The binder covers a mostly helical surface of its target, a DUF6455 family protein from Sedimentitalea, where hydrophobic side chains lie among polar and charged ones. All structures and binding effects described here come from computation, not experiment.

Target sequence: MGIFSNLYKSTDLVNGMADRLCVGMSEFISQNPERYAPLLRTMAIKCTGCSAQADCHRLQGRSMHLDKAPMYCVNKTTLDALRQR

Starting minibinder, 80 residues: MNLDKLVIELGKKKYGFKFTFQVIAYLPYLETMSDEELDEFLEDFEEEIKKSKKLSKEMEEILSTLKEVVKMIKEERRKQ

Folding the sequences together gives this model.
Amino acid sequence: MGIFSNLYKSTDLVNGMADRLCVGMSEFISQNPERYAPLLRTMAIKCTGCSAQADCHRLQGRSMHLDKAPMYCVNKTTLDALRQR
Amino acid sequence: MNLDKLVIELGKKKYGFKFTFQVIAYLPYLETMSDEELDEFLEDFEEEIKKSKKLSKEMEEILSTLKEVVKMIKEERRKQ
């Protein structure tokens, strides 16, 4: 159960970050599930290994909008790329 | 594989994106489990829900969807 509870937390953090960056993950996956389902899965898995989850959670608690992912985010490259689409 | 598409379609009809994303993240781990391990996973998940302070329609939908996913994994194995 440990990996599944960490995946739950990780998906929540990725969703929260995407919301603050205005990245429409649900739209991407609806339009092209073969391309975006693996991408979103990879983001969740990377986040389970992230040592900065607490920092991410606190940032999300104090900010409702972000222009870019924080430098410590293991998913920064992916999230920033999805923002520009 | 093909289960990603099926989970996405179920989410559109029943559960919404946050739950869909969670199930998509779980799929590779679920696909590595034996049929017995999958049954144990569902039992453990159901027990965790019962211990939750909040009984909700969302928790029932999550369990229902996971049961469908396990069924699909077992069916895919039989096609081999």
């Amino acid at each position: 159960m440990g990996i599944f509870s960490n995946l739950y937390k990780s998906t929540d953090l990725v969703n929260g970050m995407a919301d603050r960056l205005c990245v429409g993950m649900s739209e991407f996956i609806s339009q092209n599930p073969e391309r975006y389902a693996p991408l979103l899965r990879t983001m969740a898995i990377k986040c389970t290994g992230c040592s900065a989850q607490a920092d991410c959670h606190r940032l999300q608690g104090r900010s409702m909008h972000l222009d870019k992912a924080p430098m410590y985010c293991v998913n920064k490259t992916t999230l920033d790329a999805l923002r520009q689409r | 594989m093909n289960l990603d598409k099926l989970v996405i379609e179920l989410g559109k009809k029943k559960y919404g994106f946050k739950f869909t994303f969670q199930v998509i993240a779980y799929l590779p781990y679920l696909e590595t489990m034996s049929d017995e391990e999958l049954d144990e996973f569902l039992e453990d998940f159901e027990e965790e829900i019962k211990k939750s302070k909040k009984l909700s329609k969302e928790m029932e939908e999550i369990l229902s969807t996971l049961k469908e996913v396990v069924k699909m994994i077992k069916e895919e194995r039989r096609k081999q």

Each step makes mutations in the template, the best binder so far.

Problem: Binder Phe21 and Ile24 in helix 2 and Phe41 in helix 3 all touch the target. What do p.Phe21Met, p.Ile24Glu and p.Phe41Met do together?

Solution: Predicted binding is greatly reduced. The original residues meet target side chains including Leu40, Ala37 and Phe4, respectively. The mutant cannot be placed reliably, and no single mutation can be blamed.

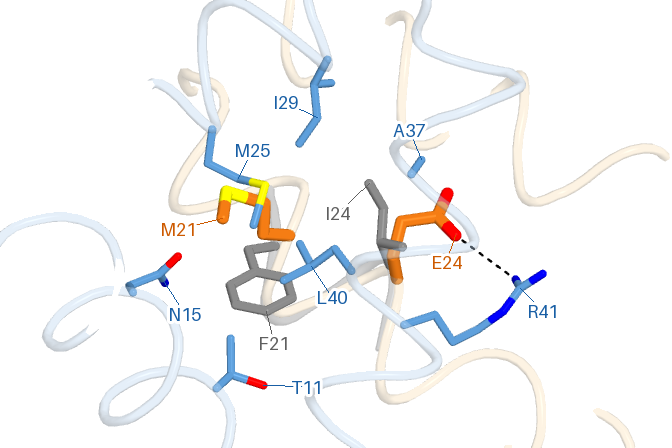
Mutations p.Phe21Met and p.Ile24Glu, with old side chains gray and new ones orange, near target Met25, Ala37, Leu40 and Arg41 in blue. These views use one predicted model apiece and draw its polar contacts as dashes; the description keeps to bonds found in a majority of the models.

Problem: What about p.Ile8Val in helix 1, with p.Ile24Leu and p.Ala25Val in helix 2?

Solution: Predicted binding is unchanged, and the template stays. Binder Val25 settles against target Leu7, Thr11, Leu40 and Ala44, and Leu24 trades target Ala37 for Leu40. Binder Val8 only grazes target Ile29 and Pro33, so gains and losses may cancel.

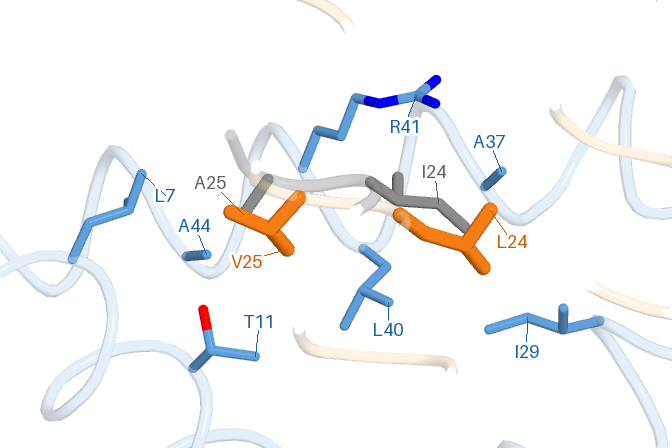
Mutations p.Ala25Val and p.Ile24Leu near target Leu7, Thr11, Leu40 and Ala44.

Problem: How does p.Phe21Val fare alone?

Solution: It underperforms in silico. The phenylalanine ring spans target Thr11, Val14, Asn15, Met25, Leu40 and Ala44, whereas valine yields no dependable binding arrangement. A short, branched side chain probably fits this broad pocket poorly.

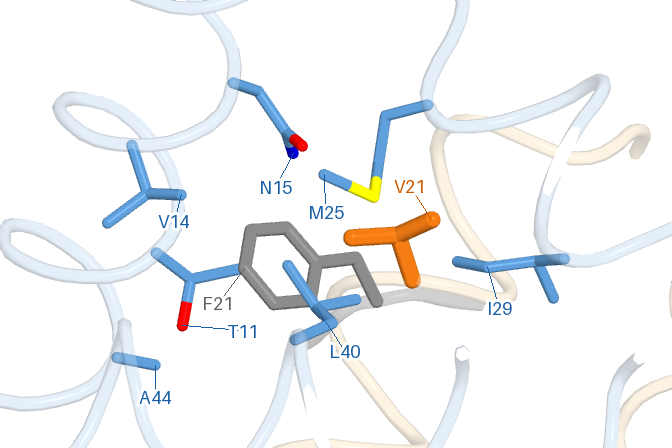
Mutation p.Phe21Val among target Val14, Asn15, Met25 and Leu40.

Problem: Isoleucine is one carbon larger than valine. What does p.Phe21Ile do?

Solution: It also comes out behind in the prediction, with its placement on the target uncertain. Both replacements branch next to the backbone, which may suit neither the helix nor the pocket that phenylalanine fills.

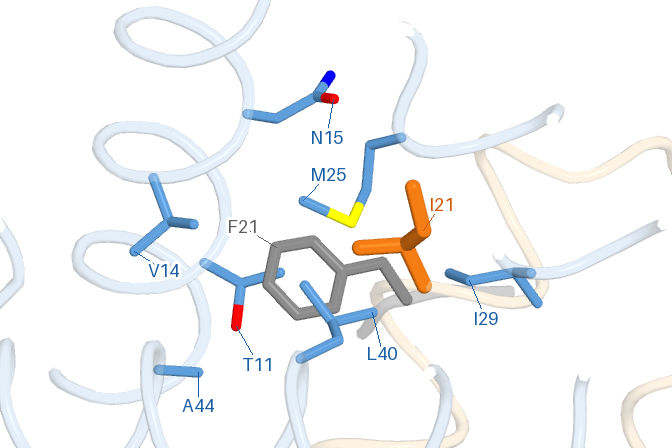
Mutation p.Phe21Ile among target Val14, Asn15, Met25 and Leu40.

Problem: What follows from p.Tyr29Glu in helix 2, p.Met33Leu in a loop and p.Phe45Tyr in helix 3?

Solution: The set is predicted to be neutral and is not kept. Binder positions 29 and 33 release target Phe4, and position 29 also loses target Leu7. Binder Asp44 and, faintly, Tyr45 reach target Met1, perhaps compensating.

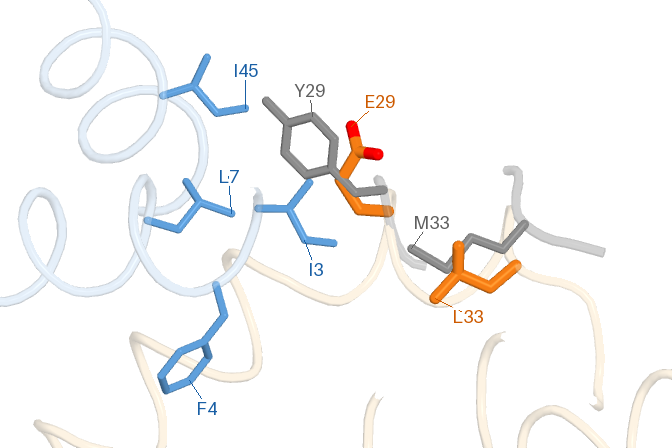
Mutations p.Tyr29Glu and p.Met33Leu near target Ile3, Phe4 and Leu7.

Problem: In helix 1, p.Asp4Trp exchanges an acid for an aromatic. What happens?

Solution: The exchange is computed to be highly unfavorable. Binder Asp4 touches target Ala37 and forms a salt bridge with target Arg41. Tryptophan's double ring may be too bulky here, though there is no trustworthy model of the complex to confirm it.

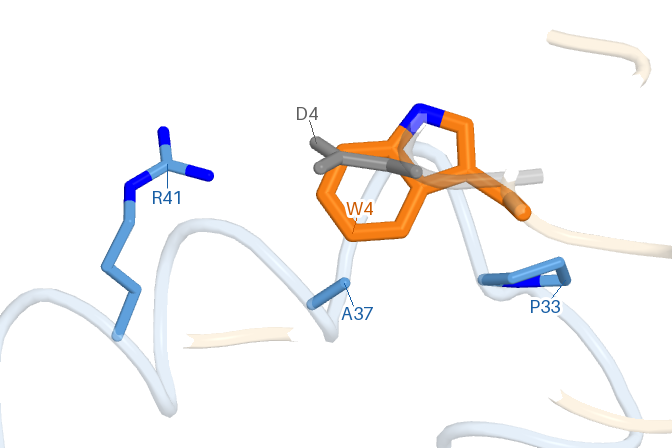
Mutation p.Asp4Trp beside target Pro33, Ala37 and Arg41.

Problem: How do p.Lys5Gln, p.Ala25Pro and p.Asp44Val, in helices 1, 2 and 3, combine?

Solution: They leave predicted binding unchanged, so the starting design remains the template. Binder position 5 loses its salt bridge to target Glu34. In possible compensation, Pro25 rests against target Leu7, Thr11 and Ala44, and Val44 against target Met1.

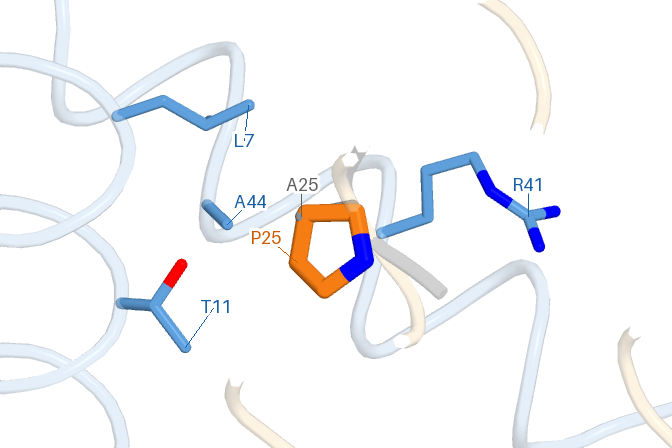
Mutation p.Ala25Pro near target Leu7, Thr11, Arg41 and Ala44.

Problem: What results from joining p.Asp4Tyr, p.Phe21Met and p.Phe45Tyr?

Solution: Predicted binding is greatly improved, and all three enter the template. The binder shifts. Its Tyr4 lies along target Pro33, Glu34 and Ala37, its Met21 meets target Asn15, Ile29 and Leu40, and its Tyr45 gains target Phe4. The backbone of binder Ala25 hydrogen-bonds to target Arg41, and binder Gln22 to the backbone of target Tyr8.

The salt bridges from binder positions 4 and 5 disappear, so neither seems essential. Flexible, unbranched methionine may fit where valine and isoleucine do not, but it also belongs to the unfavorable first step, and the credit here goes to the combination.

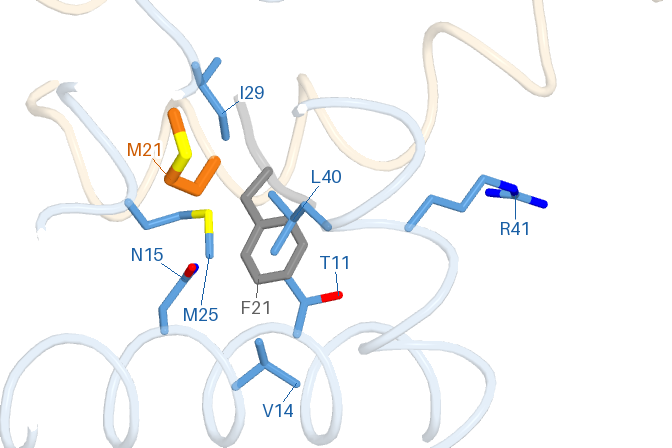
Mutation p.Phe21Met among target Asn15, Met25, Ile29 and Leu40.

Problem: On this new template, what does enlarging a helix 2 side chain with p.Ala25Phe do?

Solution: It is predicted to be neutral and is set aside. Alanine touches target Leu40, while the ring reaches target Leu7, Arg41, Ala44 and Ile45. Losses elsewhere, including binder Pro28 against target Pro38, may offset that reach.

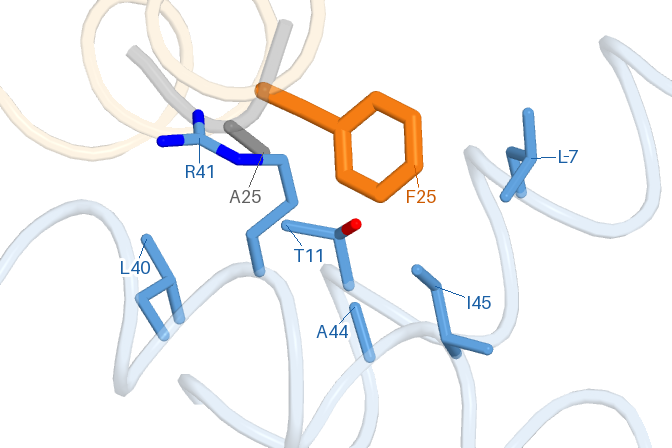
Mutation p.Ala25Phe near target Leu7, Arg41, Ala44 and Ile45.

Problem: And p.Ala25Val, this time alone?

Solution: It outperforms the template in silico and is carried forward. Valine keeps target Leu40 and the backbone hydrogen bond, and adds packing against target Thr11 and Arg41. Modest extra bulk seems to fit here. In the second step, companion mutations or the earlier binding orientation may have masked the benefit.

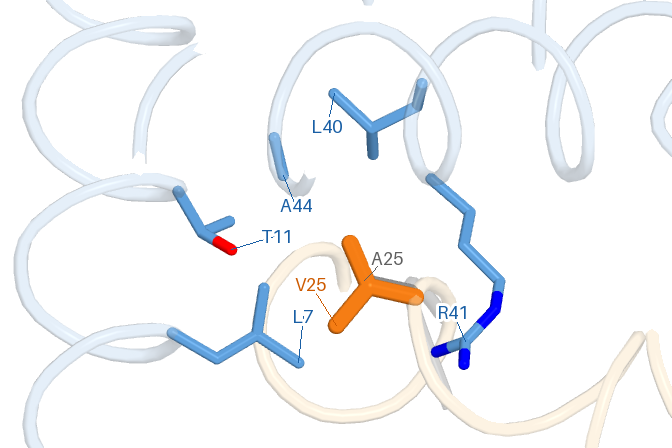
Mutation p.Ala25Val near target Thr11, Leu40 and Arg41.

Problem: Binder Lys5 now has no lasting partner on the target. What does p.Lys5Arg change?

Solution: Predicted binding is unchanged, and lysine stays. Arginine hydrogen-bonds to the backbone of target Ser30, while binder Val25 loses target Thr11. Competition from water may limit the new bond's value.

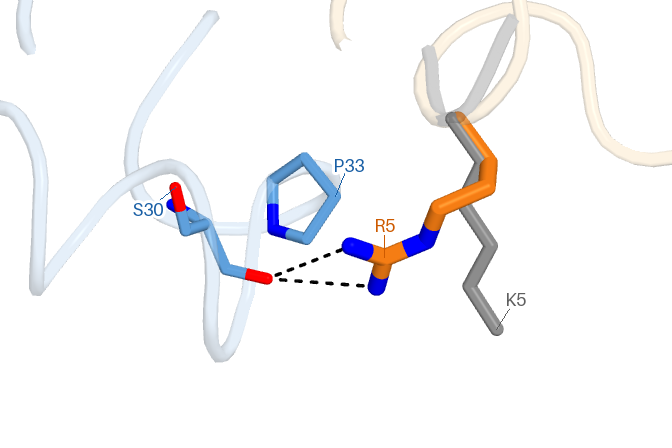
Mutation p.Lys5Arg beside target Ser30 and Pro33.

Problem: In helix 2, p.Tyr26His introduces a smaller ring. How does it fare?

Solution: It comes out ahead in the prediction and joins the template. Tyrosine presses against target Phe4 and Leu7, whereas histidine only brushes those residues and target Arg41. The contacts do not explain the gain.

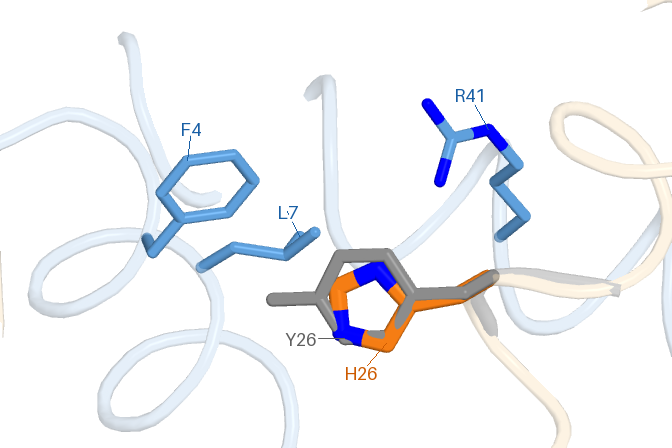
Mutation p.Tyr26His near target Phe4, Leu7 and Arg41.

Problem: Proline is unusual within helices. What does p.Pro28Phe do in helix 2?

Solution: It is predicted to be strongly deleterious. Proline nestles against target Ala37, Pro38 and Arg41, while phenylalanine meets target Arg41 and Ile45. Binder Val25 loses its backbone hydrogen bond and binder Tyr4 leaves target Pro33 and Glu34, suggesting that the ring displaces neighboring parts of the interface.

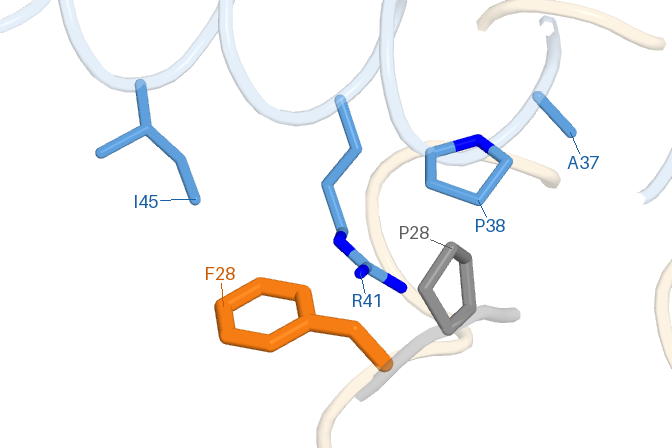
Mutation p.Pro28Phe near target Ala37, Pro38, Arg41 and Ile45.

Problem: In a binder loop, p.Leu55Ile swaps one isomer for another. Does it matter?

Solution: The swap is computed to be neutral and is not retained. Leucine lies against target Tyr8 and Lys9, and isoleucine holds neither, so those contacts appear to contribute little.

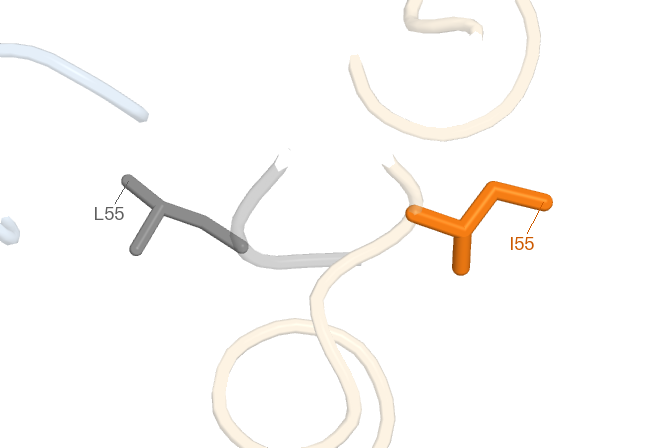
Mutation p.Leu55Ile, with the old binder laid onto the new pose and no target residue near enough to draw.

Problem: With His26 now in the template, how does p.Lys5Arg behave?

Solution: Again predicted binding is unchanged, and lysine remains. Unlike lysine, arginine touches target Pro33 and hydrogen-bonds to the backbones of target Ser30 and Gln31. Binder Lys18 also forms a salt bridge with target Asp12. Added contacts evidently need not improve a prediction.

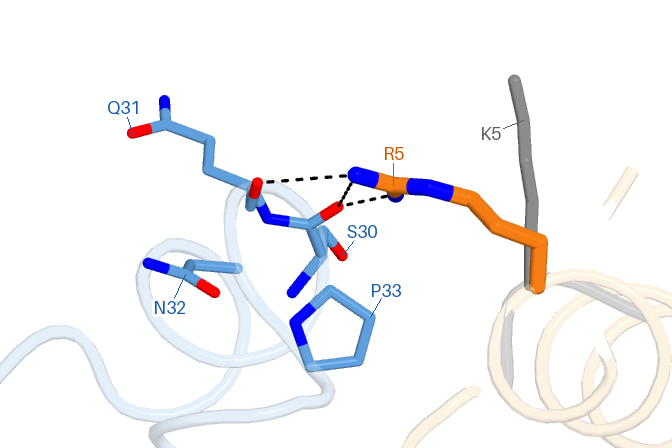
Mutation p.Lys5Arg beside target Ser30, Gln31, Asn32 and Pro33.

Problem: In helix 4, p.Ile62Trp places an aromatic opposite target Tyr8. What is the effect?

Solution: The mutant falls far behind in the prediction. Both side chains contact target Tyr8, but binder Asn2 loses its hydrogen bond to target Glu34, and binder Tyr4 leaves target Pro33 and Glu34. The added bulk may tilt the binder.

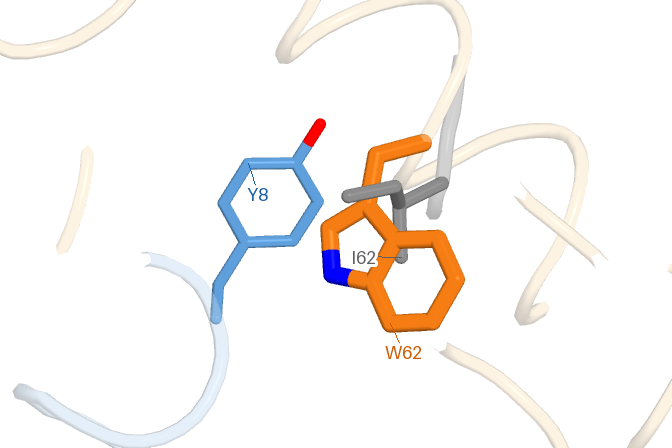
Mutation p.Ile62Trp beside target Tyr8, with the old binder laid onto the new pose.

The best design carries p.Asp4Tyr, p.Phe21Met, p.Ala25Val, p.Tyr26His and p.Phe45Tyr. It far outperforms the start in silico, with a confidently modelled interface.

Final sequence: MNLYKLVIELGKKKYGFKFTMQVIVHLPYLETMSDEELDEFLEDYEEEIKKSKKLSKEMEEILSTLKEVVKMIKEERRKQ

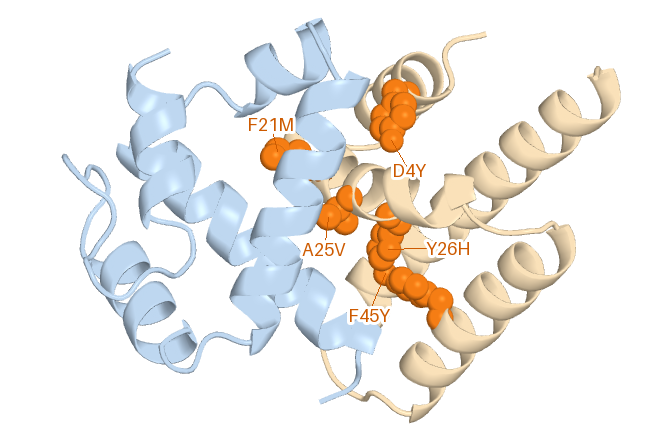
The whole final complex, with the target pale blue, the binder pale orange and side chains that differ from the start as orange spheres.

The predictions favor a binder that lays moderately sized hydrophobic side chains along helix 2: flexible Met21 against target Asn15, Met25, Ile29 and Leu40, Val25 against target Leu40 and Arg41 with a backbone hydrogen bond to the latter, and compact Pro28 against target Ala37 and Pro38. They prefer histidine to tyrosine at binder position 26. On the flanks, binder Tyr4 covers target Pro33, Glu34 and Ala37, and binder Tyr45 meets target Phe4, although these tyrosines and Met21 are supported only as a set. Binder Glu48, never varied, hydrogen-bonds to the backbone of target Ile3, Phe4 and Ser5.

The predictions disfavor valine or isoleucine at binder position 21, tryptophan at 4 or 62, and phenylalanine at 28, and they offer no reward for extra hydrogen bonds from position 5.